# Tuning a minibinder against RecX

The binder covers a mostly helical surface of RecX, a regulatory protein from Chitinophagia, where positively charged side chains sit among aromatic and aliphatic ones. The target sequence may be just one domain of the protein.

Target: MKKIKLGKEQAIQRIRHFCAYQERAQQEVRDRLYELGMTKSEVEEILSDLISDTFLNEERFAIQFAGGHFKIKQWGRLKIQYALQQKRVSPVNIKKALKSINDSEYRKVMEALATKKWSTLKGERGLSRMAKTQSFLHQRGFEPALMQSFLQQLHKGK

Starting binder, 87 residues: SFFDDEEFELEFRLYQLLKKYKGDEDLRKIIFSYIQDEVDKEDFANKLIKFLKSKDPGIDSEKYKEILEELLDEDDEFEDFFISLLQ

Here is the predicted structure of the unmutated complex.
């Protein structure tokens, strides 16, 4: 991709707007600054200033990312964790973000998804139906240990 | 040009317009359909620009559509902005 070279002051003005209209991971800001033609030393300096001025905040980004992906896309914690790791968010801030998800709401969403998936598997043998339902939830990022008792309830209820 | 001020300003203005209408029920439906993979990027862009034109008839629909399509194609994190508008 062709890089557009800007003067440093112009790049700073653009990157401040970039951070202002959307929460950003630090790596995303680094990549955008390279696209604007900044050198490695300029990128590090600009990033430091953005953090100092609170345009960037890794904890704030991680919490908003986790909340949005749980509430809107109904992702489980394991999928959210993996996505935050790919964005180079620190383990400490990932842990804070996952803890910010309300446990009661998390369980309700997981159980609703399990019930819906279970209903699509009418006619399956009970153990196969449980395994397929568990696999579906695990692929969405829900912890197998949290769903075991609920899946047993579904099995008993038929 | 060495520095494209117009393109930068249009991008920033697009974000401002979308944030201005955060909470609008028609906008939310358009966004939700895209996030749920019910419509593709082209259909989403068309619906979004039509919505913005209905709210602000003076906008340059063609220029904003171009910027929107570029962001949808080139910015993997642009979807996160729309998720934030639904929160």
């Amino acid at each position: 991709m062709k890089k557009i070279k800007l003067g440093k002051e112009q790049a700073i003005q653009r990157i401040r707007h970039f951070c202002a209209y959307q929460e950003r991971a630090q790596q995303e800001v680094r990549d955008r600054l390279y696209e604007l033609g900044m050198t490695k030393s300029e990128v590090e300096e600009i990033l430091s200033d953005l953090i100092s001025d609170t345009f960037l905040n890794e904890e704030r980004f991680a919490i908003q990312f986790a909340g949005g992906h749980f509430k809107i896309k109904q992702w489980g914690r394991l999928k959210i964790q993996y996505a935050l790791q790919q964005k180079r968010v620190s383990p400490v801030n990932i842990k804070k973000a996952l803890k910010s998800i309300n446990d009661s709401e998390y369980r309700k969403v997981m159980e609703a998804l399990a019930t819906k998936k279970w209903s699509t598997l009418k006619g399956e043998r009970g153990l196969s139906r449980m395994a397929k339902t568990q696999s579906f939830l695990h692929q969405r990022g829900f912890e197998p240990a949290l769903m075991q008792s609920f899946l047993q309830q579904l099995h008993k209820g038929k | 040009s060495f520095f494209d001020d117009e393109e930068f300003e249009l991008e920033f203005r697009l974000y401002q317009l979308l944030k201005k209408y955060k909470g609008d029920e028609d906008l939310r439906k358009i966004i939700f359909s895209y996030i749920q993979d019910e419509v593709d990027k082209e259909d989403f862009a068309n619906k979004l620009i039509k919505f913005l034109k209905s709210k602000d008839p003076g906008i340059d629909s063609e220029k904003y559509k171009e910027i929107l399509e570029e962001l949808l194609d080139e910015d993997d994190e642009f979807e996160d902005f729309f998720i934030s508008l639904l929160q």

The binder's first helix lies against the target's Arg14, His17 and Tyr21. Its fifth helix meets the target's Gln22, Phe65, Ile72, Lys73 and Lys87. Every structure and every effect on binding described here is computed, not measured.

## 1. Phenylalanine 12 to tyrosine

The binder's Phe12, in the first helix, rests against the target's His17 and Tyr21. With tyrosine there, the predicted effect is neutral, so the starting design stays. The new ring keeps the same partners, and its hydroxyl appears to add nothing.

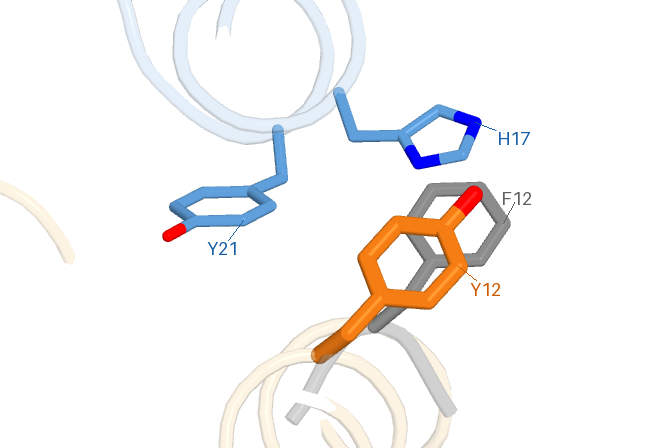
Phenylalanine 12 to tyrosine beside the target's His17 and Tyr21, with the old side chain gray, the new one orange and target residues blue. Throughout, dashed lines are the polar contacts of just the one model drawn; the text follows the consensus of the predictions, so the two can differ.

## 2. Phenylalanine 8 to tryptophan, tyrosine 15 to leucine

In the same helix, Phe8 lies against the target's Arg14 and Tyr15 against its Tyr21. This pair of changes comes out behind in the prediction and is dropped. Both new residues keep those partners. The bulkier tryptophan or the smaller leucine may fit less well, but their effects cannot be separated.

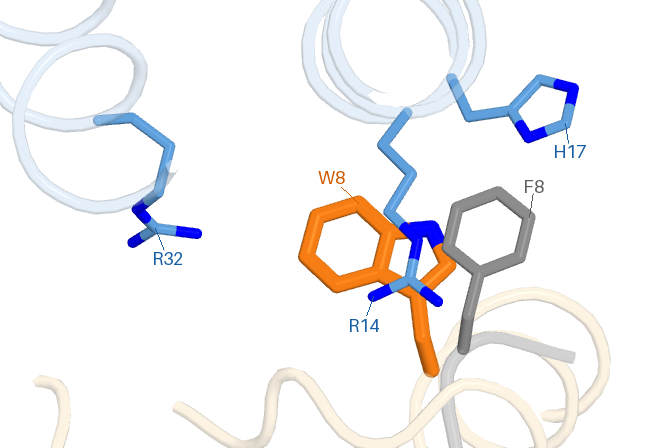
Phenylalanine 8 to tryptophan, with the target's Arg14, His17 and Arg32.

## 3. Aspartate 80 to lysine

Asp80, in the binder's fifth helix, touches the target's Phe65 and forms a salt bridge with its Lys87. Lysine is expected to hurt badly and is discarded. The binder no longer settles into a reliable modelled position, probably because the charge reversal turns attraction to the target's Lys87 into repulsion.

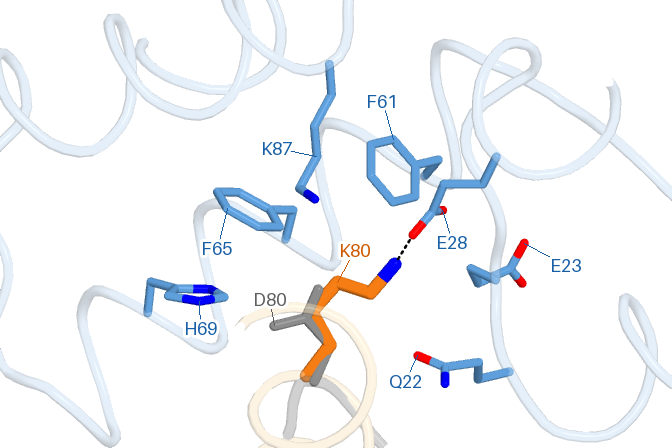
Aspartate 80 to lysine, near the target's Phe65, His69 and Lys87.

## 4. Aspartate 75 to glutamate, aspartate 80 to glutamate

The binder's Asp75 sits in a loop near the target's similarly charged Glu28, while Asp80 meets the target's Phe65 and Lys87. Lengthening both leaves the prediction about level, and neither change is kept. Glu75 has no consistent partner, and Glu80 preserves the old contacts, although the binder's Glu77 loses its salt bridge. Position 80 seems to tolerate extra length if it stays acidic.

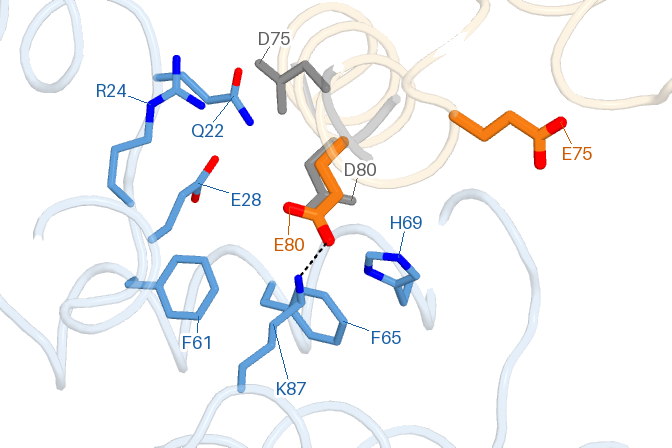
Aspartates 75 and 80 to glutamate, with the target's Glu28, Phe65 and Lys87.

## 5. Phenylalanine 81 to arginine

The binder's Phe81, in the fifth helix, leans on the target's Gln22. The predicted effect of arginine is strongly negative, so phenylalanine stays. No dependable binding arrangement emerges. A flexible, charged chain is probably a poor substitute for the ring, especially with the target's Arg24 nearby.

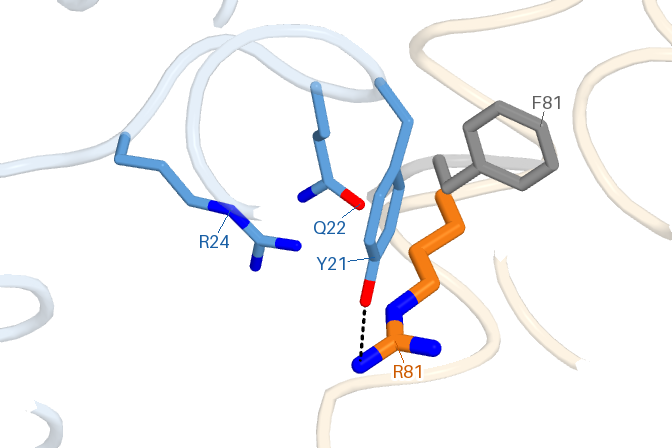
Phenylalanine 81 to arginine, near the target's Tyr21, Gln22 and Arg24.

## 6. Glutamate 77 to phenylalanine

Also in the fifth helix, Glu77 forms a salt bridge with the target's Lys87, presses against its like-charged Glu28 and makes a backbone hydrogen bond to its Gln22. Phenylalanine comes out behind in the prediction and is set aside. The ring touches both charged residues and the backbone bond survives, but the salt bridge is gone. That attraction may be worth more than relief from the repulsion.

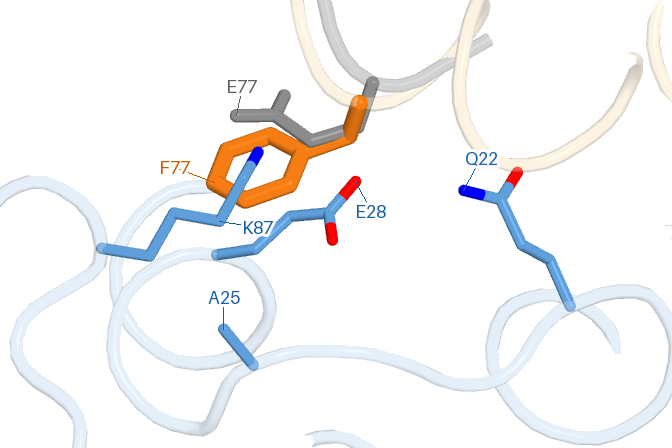
Glutamate 77 to phenylalanine, with the target's Gln22, Glu28 and Lys87.

## 7. Aspartate 4 to serine, leucine 86 to methionine

Asp4, in the binder's opening loop, makes a backbone hydrogen bond to the target's Arg14. Leu86, in the fifth helix, contacts the target's Ile72. Together the changes are expected neither to help nor to hurt, and they are not retained. Ser4 only grazes the target's Ile4 and Arg14, but the backbone of the binder's Phe3 now bonds to that arginine, perhaps compensating. Met86 still meets the target's Ile72.

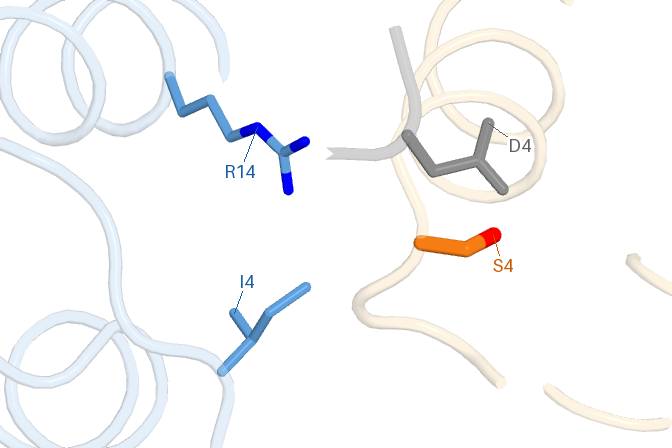
Aspartate 4 to serine, beside the target's Ile4 and Arg14.

## 8. Leucine 86 to methionine

Here the binder's Leu86, neighbor to the target's Ile72, changes alone. The predicted effect is again neutral, and the starting design remains the best so far. Methionine keeps the contact, suggesting that either medium-sized hydrophobic chain suits this spot.

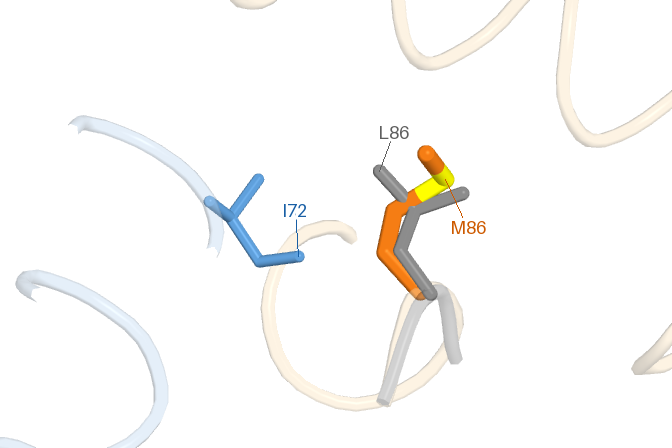
Leucine 86 to methionine, against the target's Ile72.

## 9. Phenylalanine 2 to valine

Phe2, in the binder's opening loop, lies against the target's Lys5. Valine comes out ahead in the prediction, making this the best design so far. It only brushes the target's N-terminal residues, Arg14, Glu35 and Leu36, while the binder's Phe3 gains a backbone hydrogen bond to Arg14. A smaller side chain may let the loop settle better. That bond also appears in design 7, however, so it does not fully explain the gain.

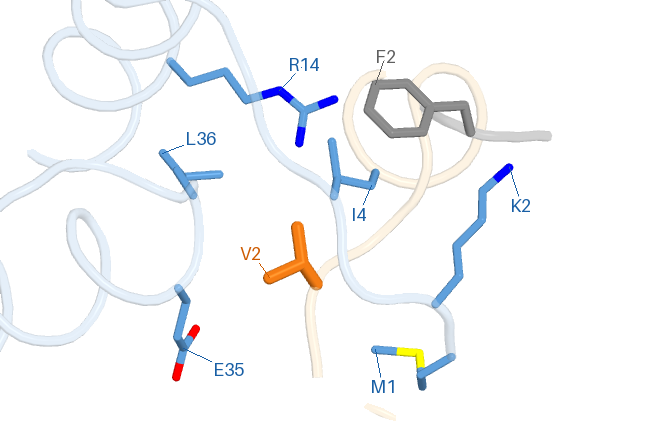
Phenylalanine 2 to valine, with the old binder laid onto the new pose, near the target's Met1, Lys2, Ile4, Arg14, Glu35 and Leu36.

## 10. Phenylalanine 8 to tyrosine, isoleucine 35 to valine

The binder's Phe8 rests on the target's Arg14, and Ile35, in the second helix, touches the target's Lys73. The predicted effect is positive, and both changes join Val2 in the best design so far. Tyr8 keeps the arginine contact and adds a hydrogen bond to the target's His17, presumably through its hydroxyl. Val35 makes a backbone hydrogen bond to the target's Lys73. Either change, or both, could be responsible.

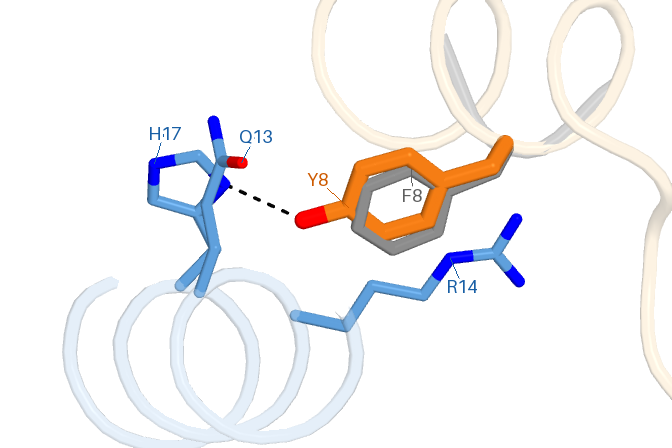
Phenylalanine 8 to tyrosine, with the target's Gln13, Arg14 and His17.

## 11. Aspartate 5 to phenylalanine

In the best design so far, Asp5 of the first helix forms a salt bridge with the target's Arg14. Phenylalanine falls far behind in the prediction and is dropped. The ring contacts the target's Leu6 and Arg14, and the binder's Glu9 takes over the salt bridge. But the binder's Val2 leaves the target's Glu35, and its Phe3 and Tyr8 lose their hydrogen bonds. The bulky ring seems to unsettle the whole neighborhood.

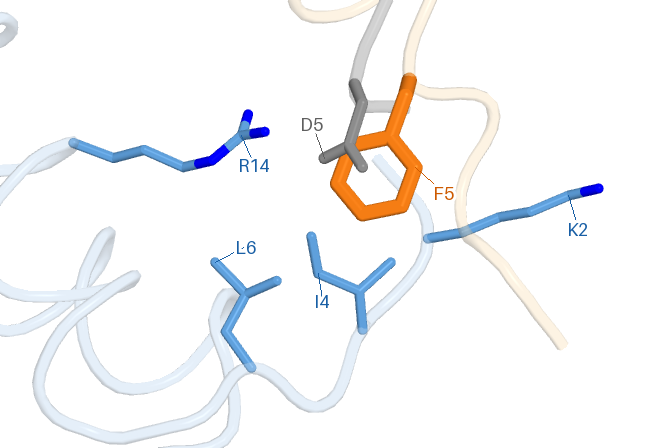
Aspartate 5 to phenylalanine, near the target's Leu6 and Arg14.

## 12. Leucine 86 to tyrosine

The binder's Leu86 still sits against the target's Ile72. Tyrosine is expected to hurt, so leucine stays. The ring keeps that contact and the binder's Ser84 gains a hydrogen bond to the target's Gln64, but the binder's Gln87 leaves the target's Gly68. A rigid ring may shift the end of the helix where flexible methionine does not.

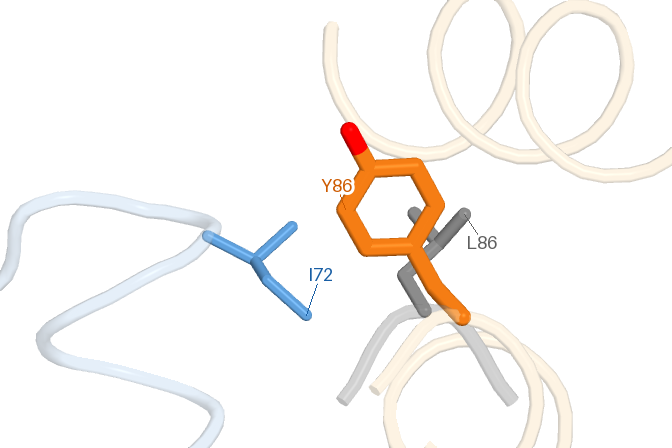
Leucine 86 to tyrosine, beside the target's Ile72.

## 13. Aspartate 5 to asparagine

This change removes the charge with which the binder's Asp5 pairs with the target's Arg14. The prediction hardly moves, and aspartate is retained. Asparagine hydrogen-bonds to the same arginine, and the binder gains bonds to the target's Met1 and Lys2 while losing one to its Ala20. Small size and polarity appear to matter more here than charge.

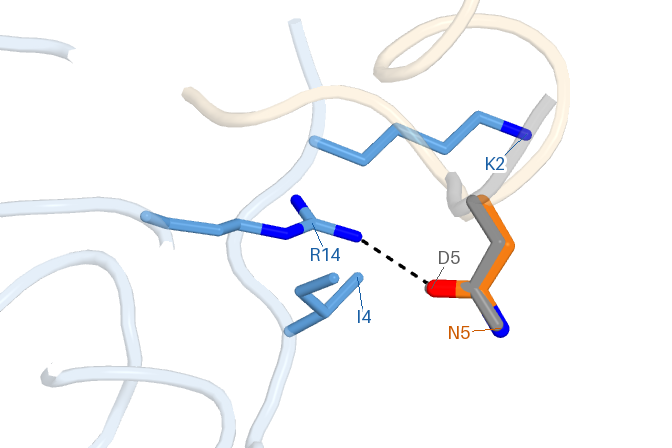
Aspartate 5 to asparagine, with the target's Lys2, Ile4 and Arg14.

## 14. Tyrosine 8 to proline

The binder's Tyr8 lies along the target's Arg14 and hydrogen-bonds to its His17. Proline has a large negative predicted effect and is discarded. It still touches the arginine, but the histidine bond disappears, along with contacts made by the binder's Val2 and Phe3. Proline lacks a backbone amide hydrogen, so it may distort the helix as well as removing the aromatic ring.

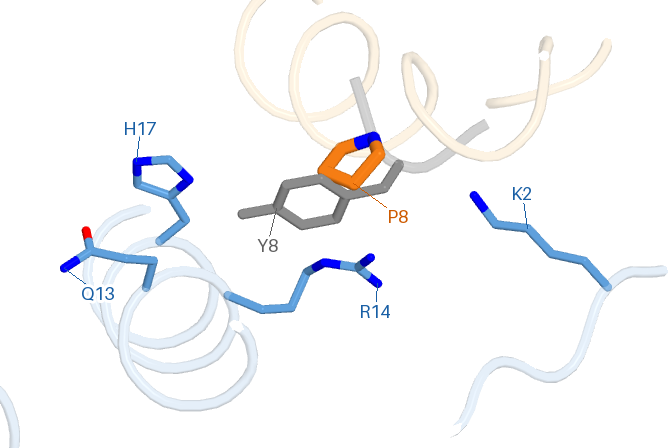
Tyrosine 8 to proline, near the target's Arg14 and His17.

## 15. Phenylalanine 12 to leucine

The binder's Phe12 contacts the target's His17 and Tyr21. Leucine comes out roughly even in the prediction and is not carried forward. It keeps both partners, though the binder's Lys19 loses its hydrogen bond to the backbone of the target's Ala20. This position seems content with hydrophobic bulk, aromatic or not.

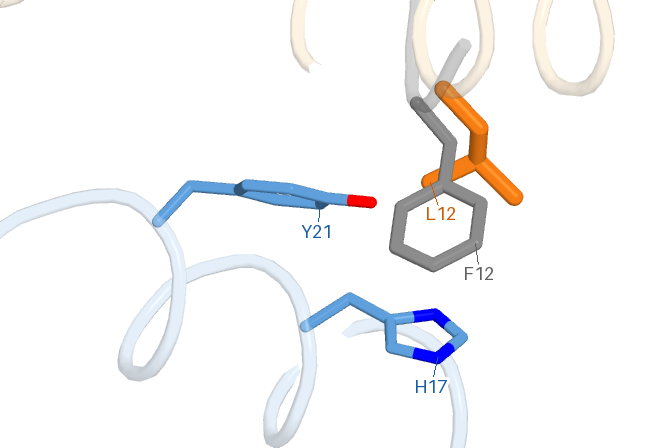
Phenylalanine 12 to leucine, against the target's His17 and Tyr21.

## 16. Tyrosine 8 to glutamate

The binder's Tyr8 engages both Arg14 and His17 on the target. Glutamate is expected to hurt, and tyrosine stays. The new side chain touches the arginine and forms a salt bridge with it, but no longer bonds to the histidine. Charge pairing apparently cannot replace the ring and its hydroxyl.

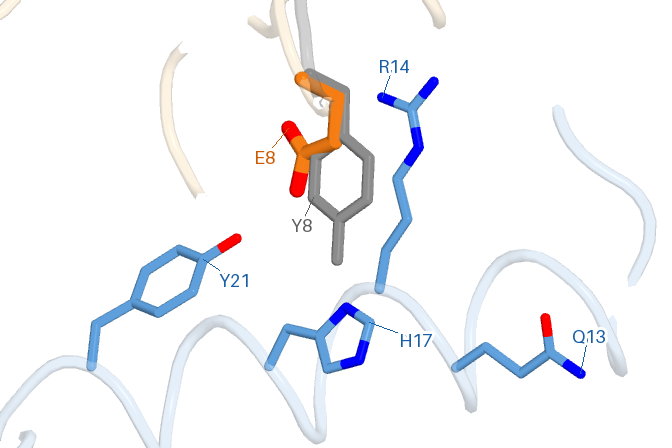
Tyrosine 8 to glutamate, with the target's Arg14, His17 and Tyr21.

## What this surface wants

The best overall is design 10, which carries Val2, Tyr8 and Val35 and comes out ahead of the start, with a confidently predicted interface.

Its sequence: SVFDDEEYELEFRLYQLLKKYKGDEDLRKIIFSYVQDEVDKEDFANKLIKFLKSKDPGIDSEKYKEILEELLDEDDEFEDFFISLLQ

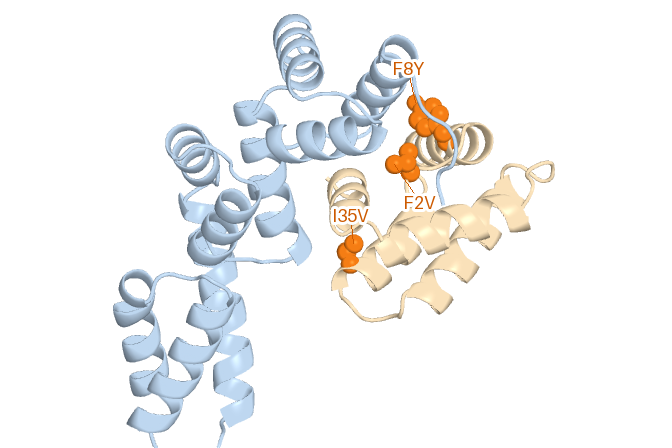
The whole final complex, with the target pale blue, the binder pale orange and side chains that differ from the start as orange spheres.

Around the target's Arg14 and His17, the predictions favor valine over phenylalanine at binder position 2, a small polar residue at 5 and tyrosine at 8. Valine at 35 accompanies that tyrosine, though its own contribution is unknown. Binder position 12 accepts phenylalanine, tyrosine or leucine against the target's His17 and Tyr21.

Along the binder's fifth helix, they favor acidic residues at 77 and 80 facing the target's Lys87, phenylalanine at 81 against its Gln22, and leucine or methionine at 86 against its Ile72.

The largest predicted losses come from positive charge at binder position 80 or 81, a bulky ring at 5 and proline at 8. The predictions also argue against aromatic rings at 77 and 86, and against glutamate at 8.